# Fitting a nanobody to a BrnT family toxin

The site on this bacterial BrnT family toxin posed a problem of mixed chemistry. Leucines, an isoleucine and aromatic rings lay beside aspartates and exposed backbone, so a binder had to cover greasy surface without burying polar groups unpartnered.

Target sequence: MRYERDEDKRLANLEKHGLDLADADLVYEHQQKLTVPCKTTHEERWQDFAEVDGILAVLTCVYTRRNDTVRFISFRYASRKERKVYYGADR

Starting nanobody (VHH): QVQLQESGGGLVQPGGSLRLSCAASGSNFGIYVYGWYRQAPGKQRELVAAIYILGSTNYADSVKGRFTISRDNAKNTVYLQMNSLKPEDTAVYYCTAKSFLTGEEYWGQGTQVTVSS

Nothing was tested at the bench: all structures and effects on binding were model predictions. Numbering runs sequentially along each chain, without an antibody scheme.

At the start, the binder's CDR2 loop set Y52 against target L14 and G18, I53 against target L19 and I55, and L54 in a largely hydrophobic pocket, while S56 hydrogen-bonded to target D20 and D23. From CDR3, F100 covered target K16, H17 and G18, and L101 met target Y77.

Each round modified the parent, the best design up to that point. Replacements were carried forward only where stated.

## The pocket and the CDR3 contacts

Round 1 replaced N with D at position 28 and L with F at position 54. Compared with the parent, this binder showed a large gain in predicted affinity, and it became the new parent. Binder L54 had touched target D23, L26, I55 and F75. F54 gave up F75 but added target L19, V52 and L59, suggesting that the ring filled the pocket more completely. Position 28 made no steady contact either way, although its contribution was not tested separately.

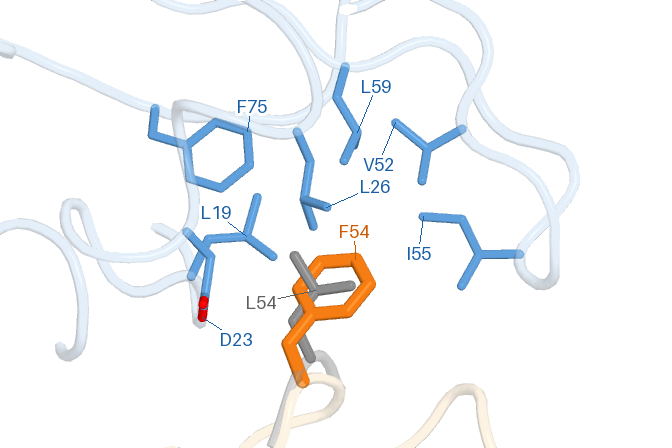
L to F at position 54 among target L19, D23, L26, V52, I55, L59 and F75, with the old side chain gray, the new one orange and target residues blue. These views use one predicted model apiece and draw its polar contacts as dashes; only those that persist from model to model count as bonds in the text.

Under round 2's replacements, F to K at position 54 and F to N at position 100, predicted binding was far worse. The model could not place the binder reliably. Lysine would have brought a charge among the pocket's leucines, while asparagine offered little to replace the ring covering target K16 through G18.

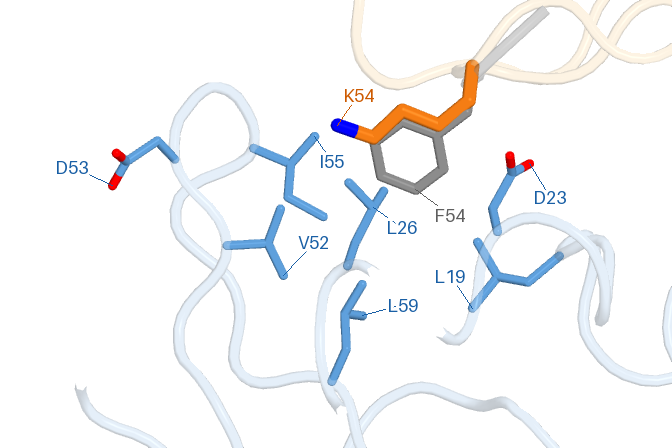
F to K at position 54, laid onto the parent's pose, near target L19, D23, L26, V52 and L59.

For round 3's variant, I to T at position 53 and F to M at position 100, computed affinity declined sharply. Binder T53 kept target L19 and hydrogen-bonded to target Y77, and binder V33 settled against target G18, but M100 lost target K16. The new contacts apparently could not repay the loss of hydrophobic bulk.

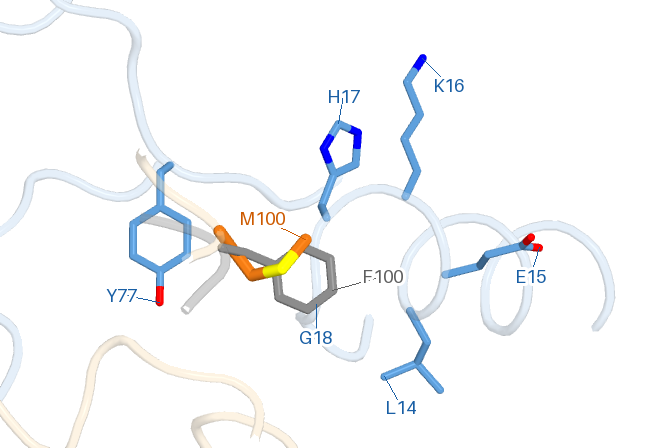
F to M at position 100 beside target K16, H17, G18 and Y77.

## The CDR1 edge

In round 4, the binder carrying G to S at position 30 and I to T at position 31 showed essentially no change in predicted affinity, and the parent was retained. Neither original residue had held a steady contact. S30 only grazed target G54, and T31 brushed target I55 and Y77, probably too lightly to matter.

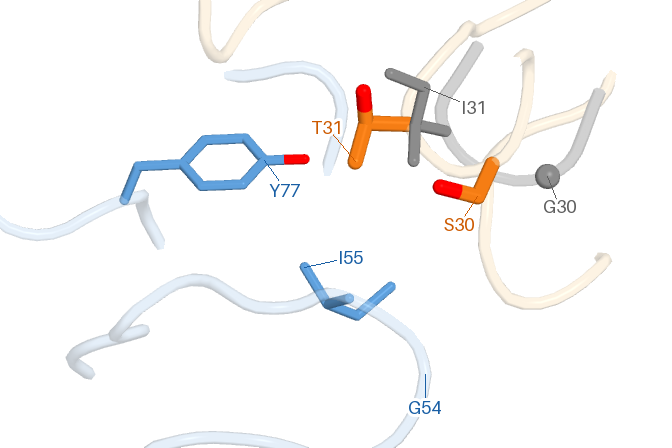
G to S at position 30 and I to T at position 31 near target G54, I55 and Y77.

## Side chains across the central face

With I to A at position 53 and F to Y at position 54, in round 5, modelled binding was much worse. Binder A53 no longer reached target L19, and Y54 kept the pocket's hydrophobic contacts but lost target D23. The shortened side chain, the cost of burying a hydroxyl, or both could have been responsible.

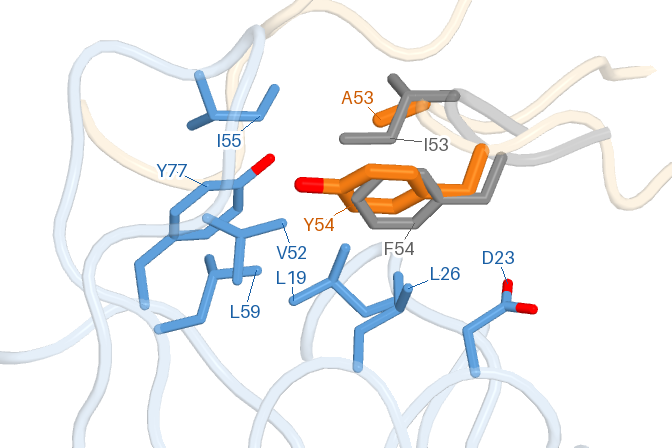
I to A at position 53 and F to Y at position 54 with target L19, D23, L26, I55 and Y77.

Round 6 combined Y to I at position 52 with I to H at position 53, and predicted affinity fell steeply. No dependable complex emerged. Binder Y52 had lain against target L14 and G18, and a glycine's exposed backbone plausibly suited a flat ring better than a branched chain. Histidine also brought polarity to target L19.

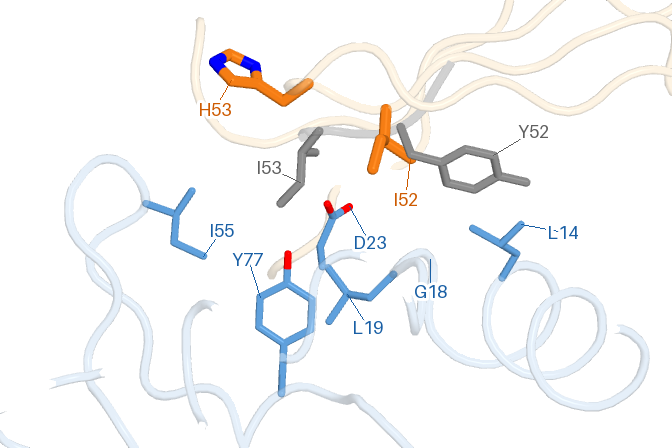
Y to I at position 52 and I to H at position 53, laid onto the parent's pose, near target L14, G18 and L19.

Round 7 introduced S to A at position 56, F to L at position 100 and L to P at position 101, with a large predicted loss of affinity. The binding geometry became uncertain. Alanine could not keep serine's hydrogen bond to target D20, leucine lacked the ring, and proline may have distorted CDR3 where L101 had met target A57 and Y77.

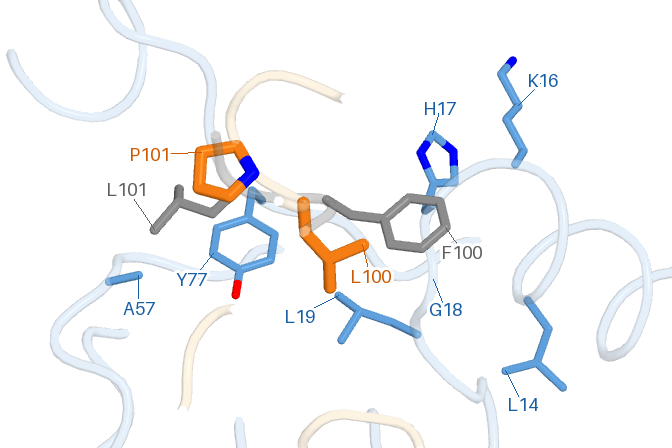
F to L at position 100 and L to P at position 101 near target K16, H17, A57 and Y77.

Under F to V at position 54 and L to R at position 101, in round 8, computed binding was far worse. The model found no convincing arrangement. Valine was probably too short to span the pocket, and arginine put a charge where leucine had made nonpolar contacts.

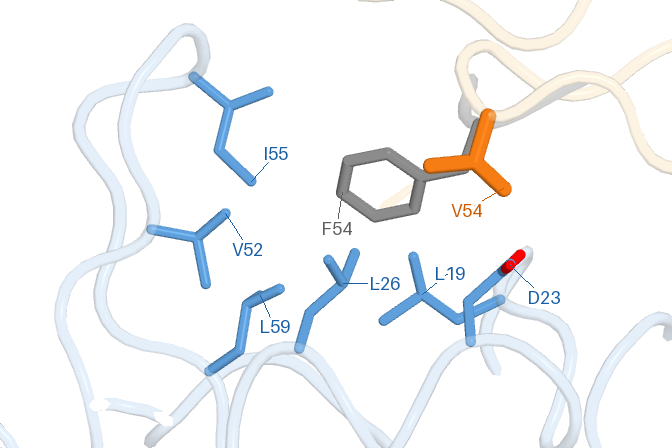
F to V at position 54, laid onto the parent's pose, among target L19, L26, V52, I55 and L59.

For round 9's variant, V to I at position 33 and I to N at position 53, predicted affinity dropped greatly. Binder I33 pressed more firmly on target G18, but N53 traded target L19 for I55, and the unchanged F54 also lost that leucine. Uncovering target L19 was a plausible cost.

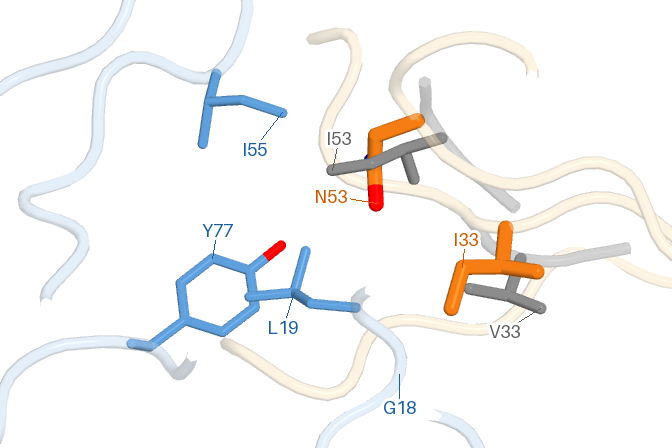
V to I at position 33 and I to N at position 53 with target G18, L19 and I55.

## The acidic rim

Round 10 brought G to S at position 30, S to T at position 56 and S to D at position 99. This binder showed a gain in predicted affinity and became the parent. T56 preserved the hydrogen bond to target D20 and added packing against target L14, as threonine's extra methyl group would allow. Positions 30 and 99 made no steady contacts, so threonine offered the most visible explanation, though it was not isolated.

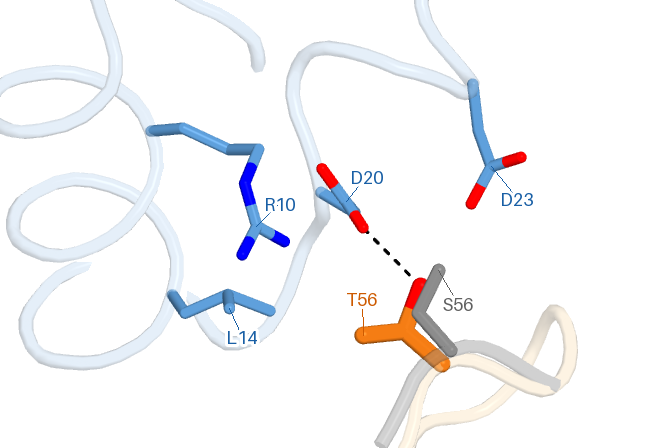
S to T at position 56 beside target R10, L14, D20 and D23.

## The pocket and the surface around target Y77

Under round 11's replacements, I to T at position 31, F to L at position 54 and F to Y at position 100, predicted binding was far worse. Binder T31 met target Y77 where isoleucine had met I55. Y100 left target Y77 but hydrogen-bonded to the backbone of target E15, and binder I53 gained a backbone hydrogen bond to target G18. L54, however, lost target L26, V52 and L59.

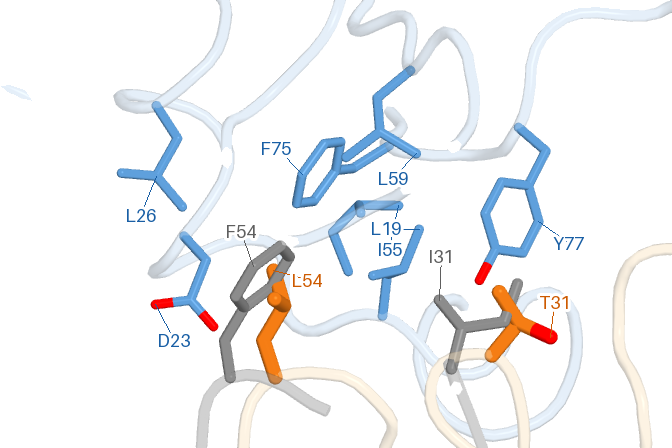
F to L at position 54 and I to T at position 31 with target L26, I55, L59, F75 and Y77.

For round 12's variant, I to T at position 31 and F to Y at position 100, computed affinity improved, and this became the parent. Binder Y100 kept phenylalanine's contacts while T31 again moved to target Y77. Elsewhere in CDR1, D28 now touched target L56, and S30 rested on target I55 and hydrogen-bonded to the backbone of target L56. This variant differed from round 11's only at position 54, showing how strongly the model preferred phenylalanine to leucine there.

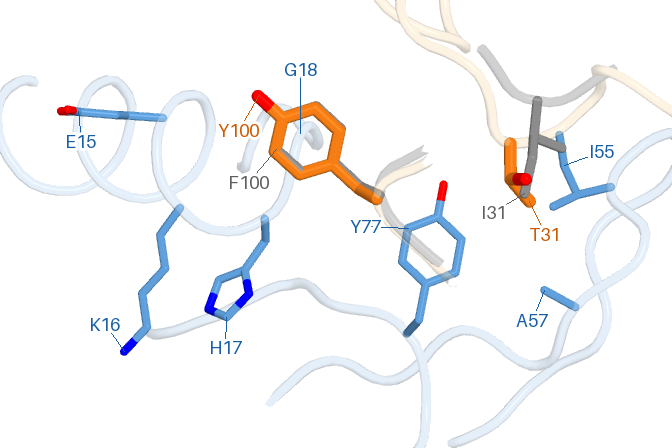
F to Y at position 100 and I to T at position 31 near target K16, H17, G18, I55 and Y77.

In round 13, the binder carrying Y to N at position 52 and I to S at position 53 showed a large loss of predicted affinity. Its placement was unresolved. These small polar residues presumably could not replace the cover over target L14, G18 and L19.

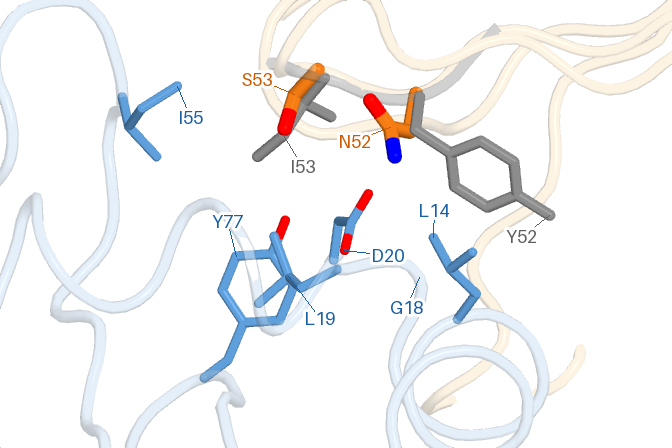
Y to N at position 52 and I to S at position 53, laid onto the parent's pose, near target L14, G18 and L19.

With T to I at position 31, F to L at position 54 and Y to M at position 100, in round 14, modelled binding was worse. Binder I31 kept target Y77, but L54 again lost target L26, V52 and L59, and M100 lost target K16 and Y77. Binder S30 left target I55 and L56, bonding instead to the backbone of target G54.

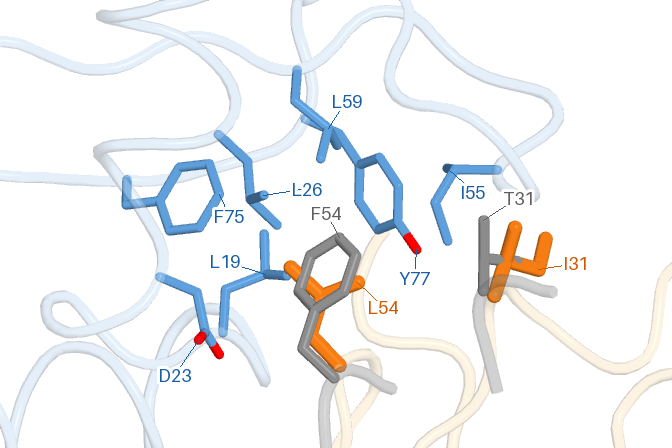
F to L at position 54 and T to I at position 31 with target L26, I55, L59 and Y77.

Round 15 made three replacements, S to V at position 30, T to K at position 31 and F to G at position 54, and predicted affinity declined severely. No trustworthy complex was obtained. Glycine would have emptied the pocket, valine lacked serine's hydrogen-bonding hydroxyl, and lysine added length and charge beside target Y77.

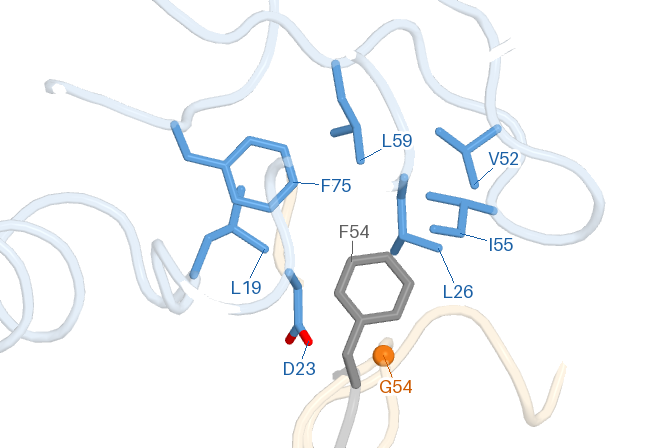
F to G at position 54 amid target L19, L26, V52, I55, L59 and F75.

Round 16's binder, with F to L at position 54 and Y to M at position 100, showed a large predicted loss of affinity. Both residues shed the same contacts as in round 14, and binder D28 and S30 lost their hold on target I55 and L56. That earlier variant differed only in having I31 and suffered less, so threonine was not preferred in every background.

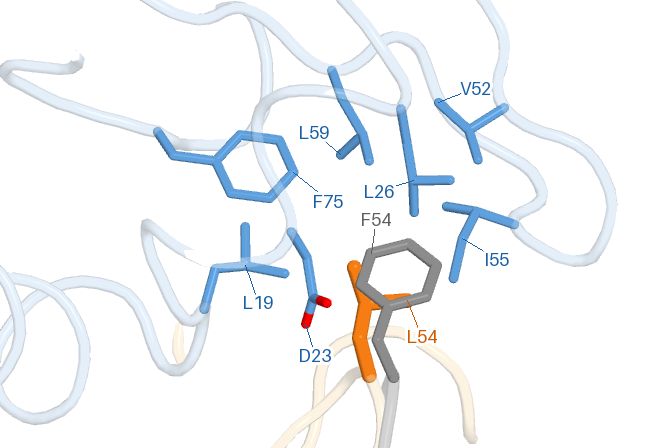
F to L at position 54 among target L19, D23, L26, V52, I55, L59 and F75.

## The target loop from G54 to L56

Under D to Y at position 28 and S to W at position 30, in round 17, computed binding was much worse. Binder Y28 still touched target L56, and W30 lay against target G54 and I55, but the backbone hydrogen bond was gone. Bulk at this edge seemed a poor substitute for a small, well-placed donor.

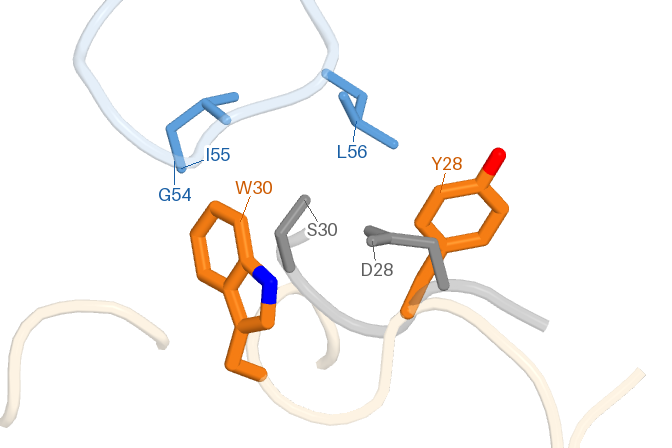
D to Y at position 28 and S to W at position 30 against target G54, I55 and L56.

For round 18's variant, S to G at position 30 and Y to R at position 52, predicted affinity fell heavily. The model settled on no reliable orientation. Glycine removed the hydroxyl that bonded to target L56, while arginine exchanged the ring over target L14 and G18 for a flexible, charged chain.

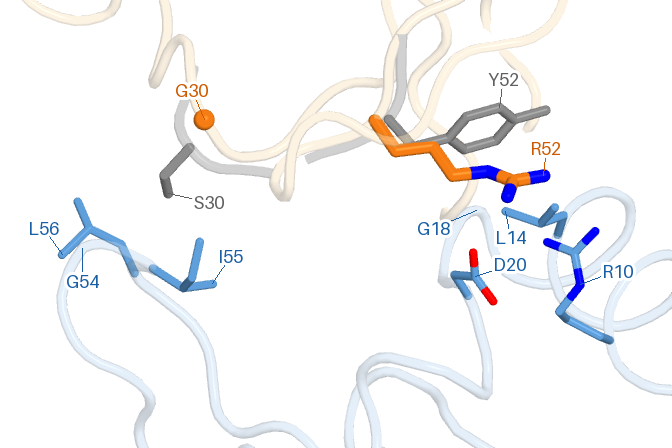
S to G at position 30 and Y to R at position 52, laid onto the parent's pose, near target L14, G18, I55 and L56.

## What the target asks of a binder

The best design came from round 12, with a confidently modelled interface and far better predicted binding than the start. It carried D28, S30, T31, F54, T56, D99 and Y100 from rounds 1, 10 and 12.

Its sequence: QVQLQESGGGLVQPGGSLRLSCAASGSDFSTYVYGWYRQAPGKQRELVAAIYIFGTTNYADSVKGRFTISRDNAKNTVYLQMNSLKPEDTAVYYCTAKDYLTGEEYWGQGTQVTVSS

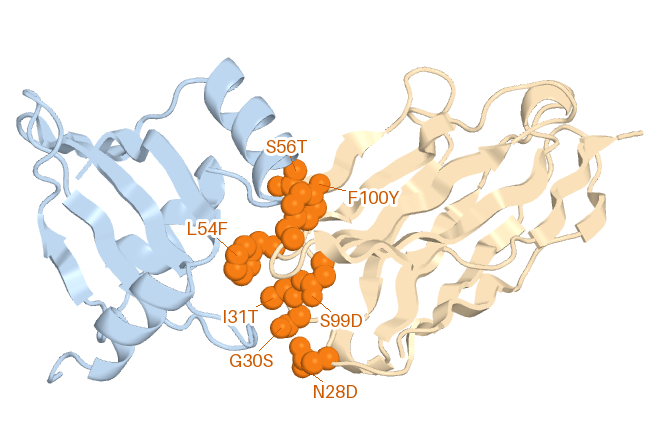
The whole final complex, with the target pale blue, the binder pale orange and side chains that differ from the start as orange spheres.

Above all, the predictions favored phenylalanine at binder position 54, spanning the pocket lined by target L19, L26, V52, I55, L59 and F75. Around it they favored tyrosine at 52 over target L14 and G18, isoleucine at 53 on target L19, an aromatic ring at 100 across target K16 through G18, and leucine at 101 against target Y77. At the edges they favored small hydroxyl-bearing residues: threonine at 56 for target D20 and serine at 30 for the backbone of target L56.

The predictions disfavored variants that shrank or charged the pocket residue, made position 53 small or polar, removed the rings at 52 or 100, or put bulky aromatics at 28 and 30. Most of these preferences were inferred from combined replacements, but the pattern recurred: extra hydrogen bonds did not compensate for lost hydrophobic packing.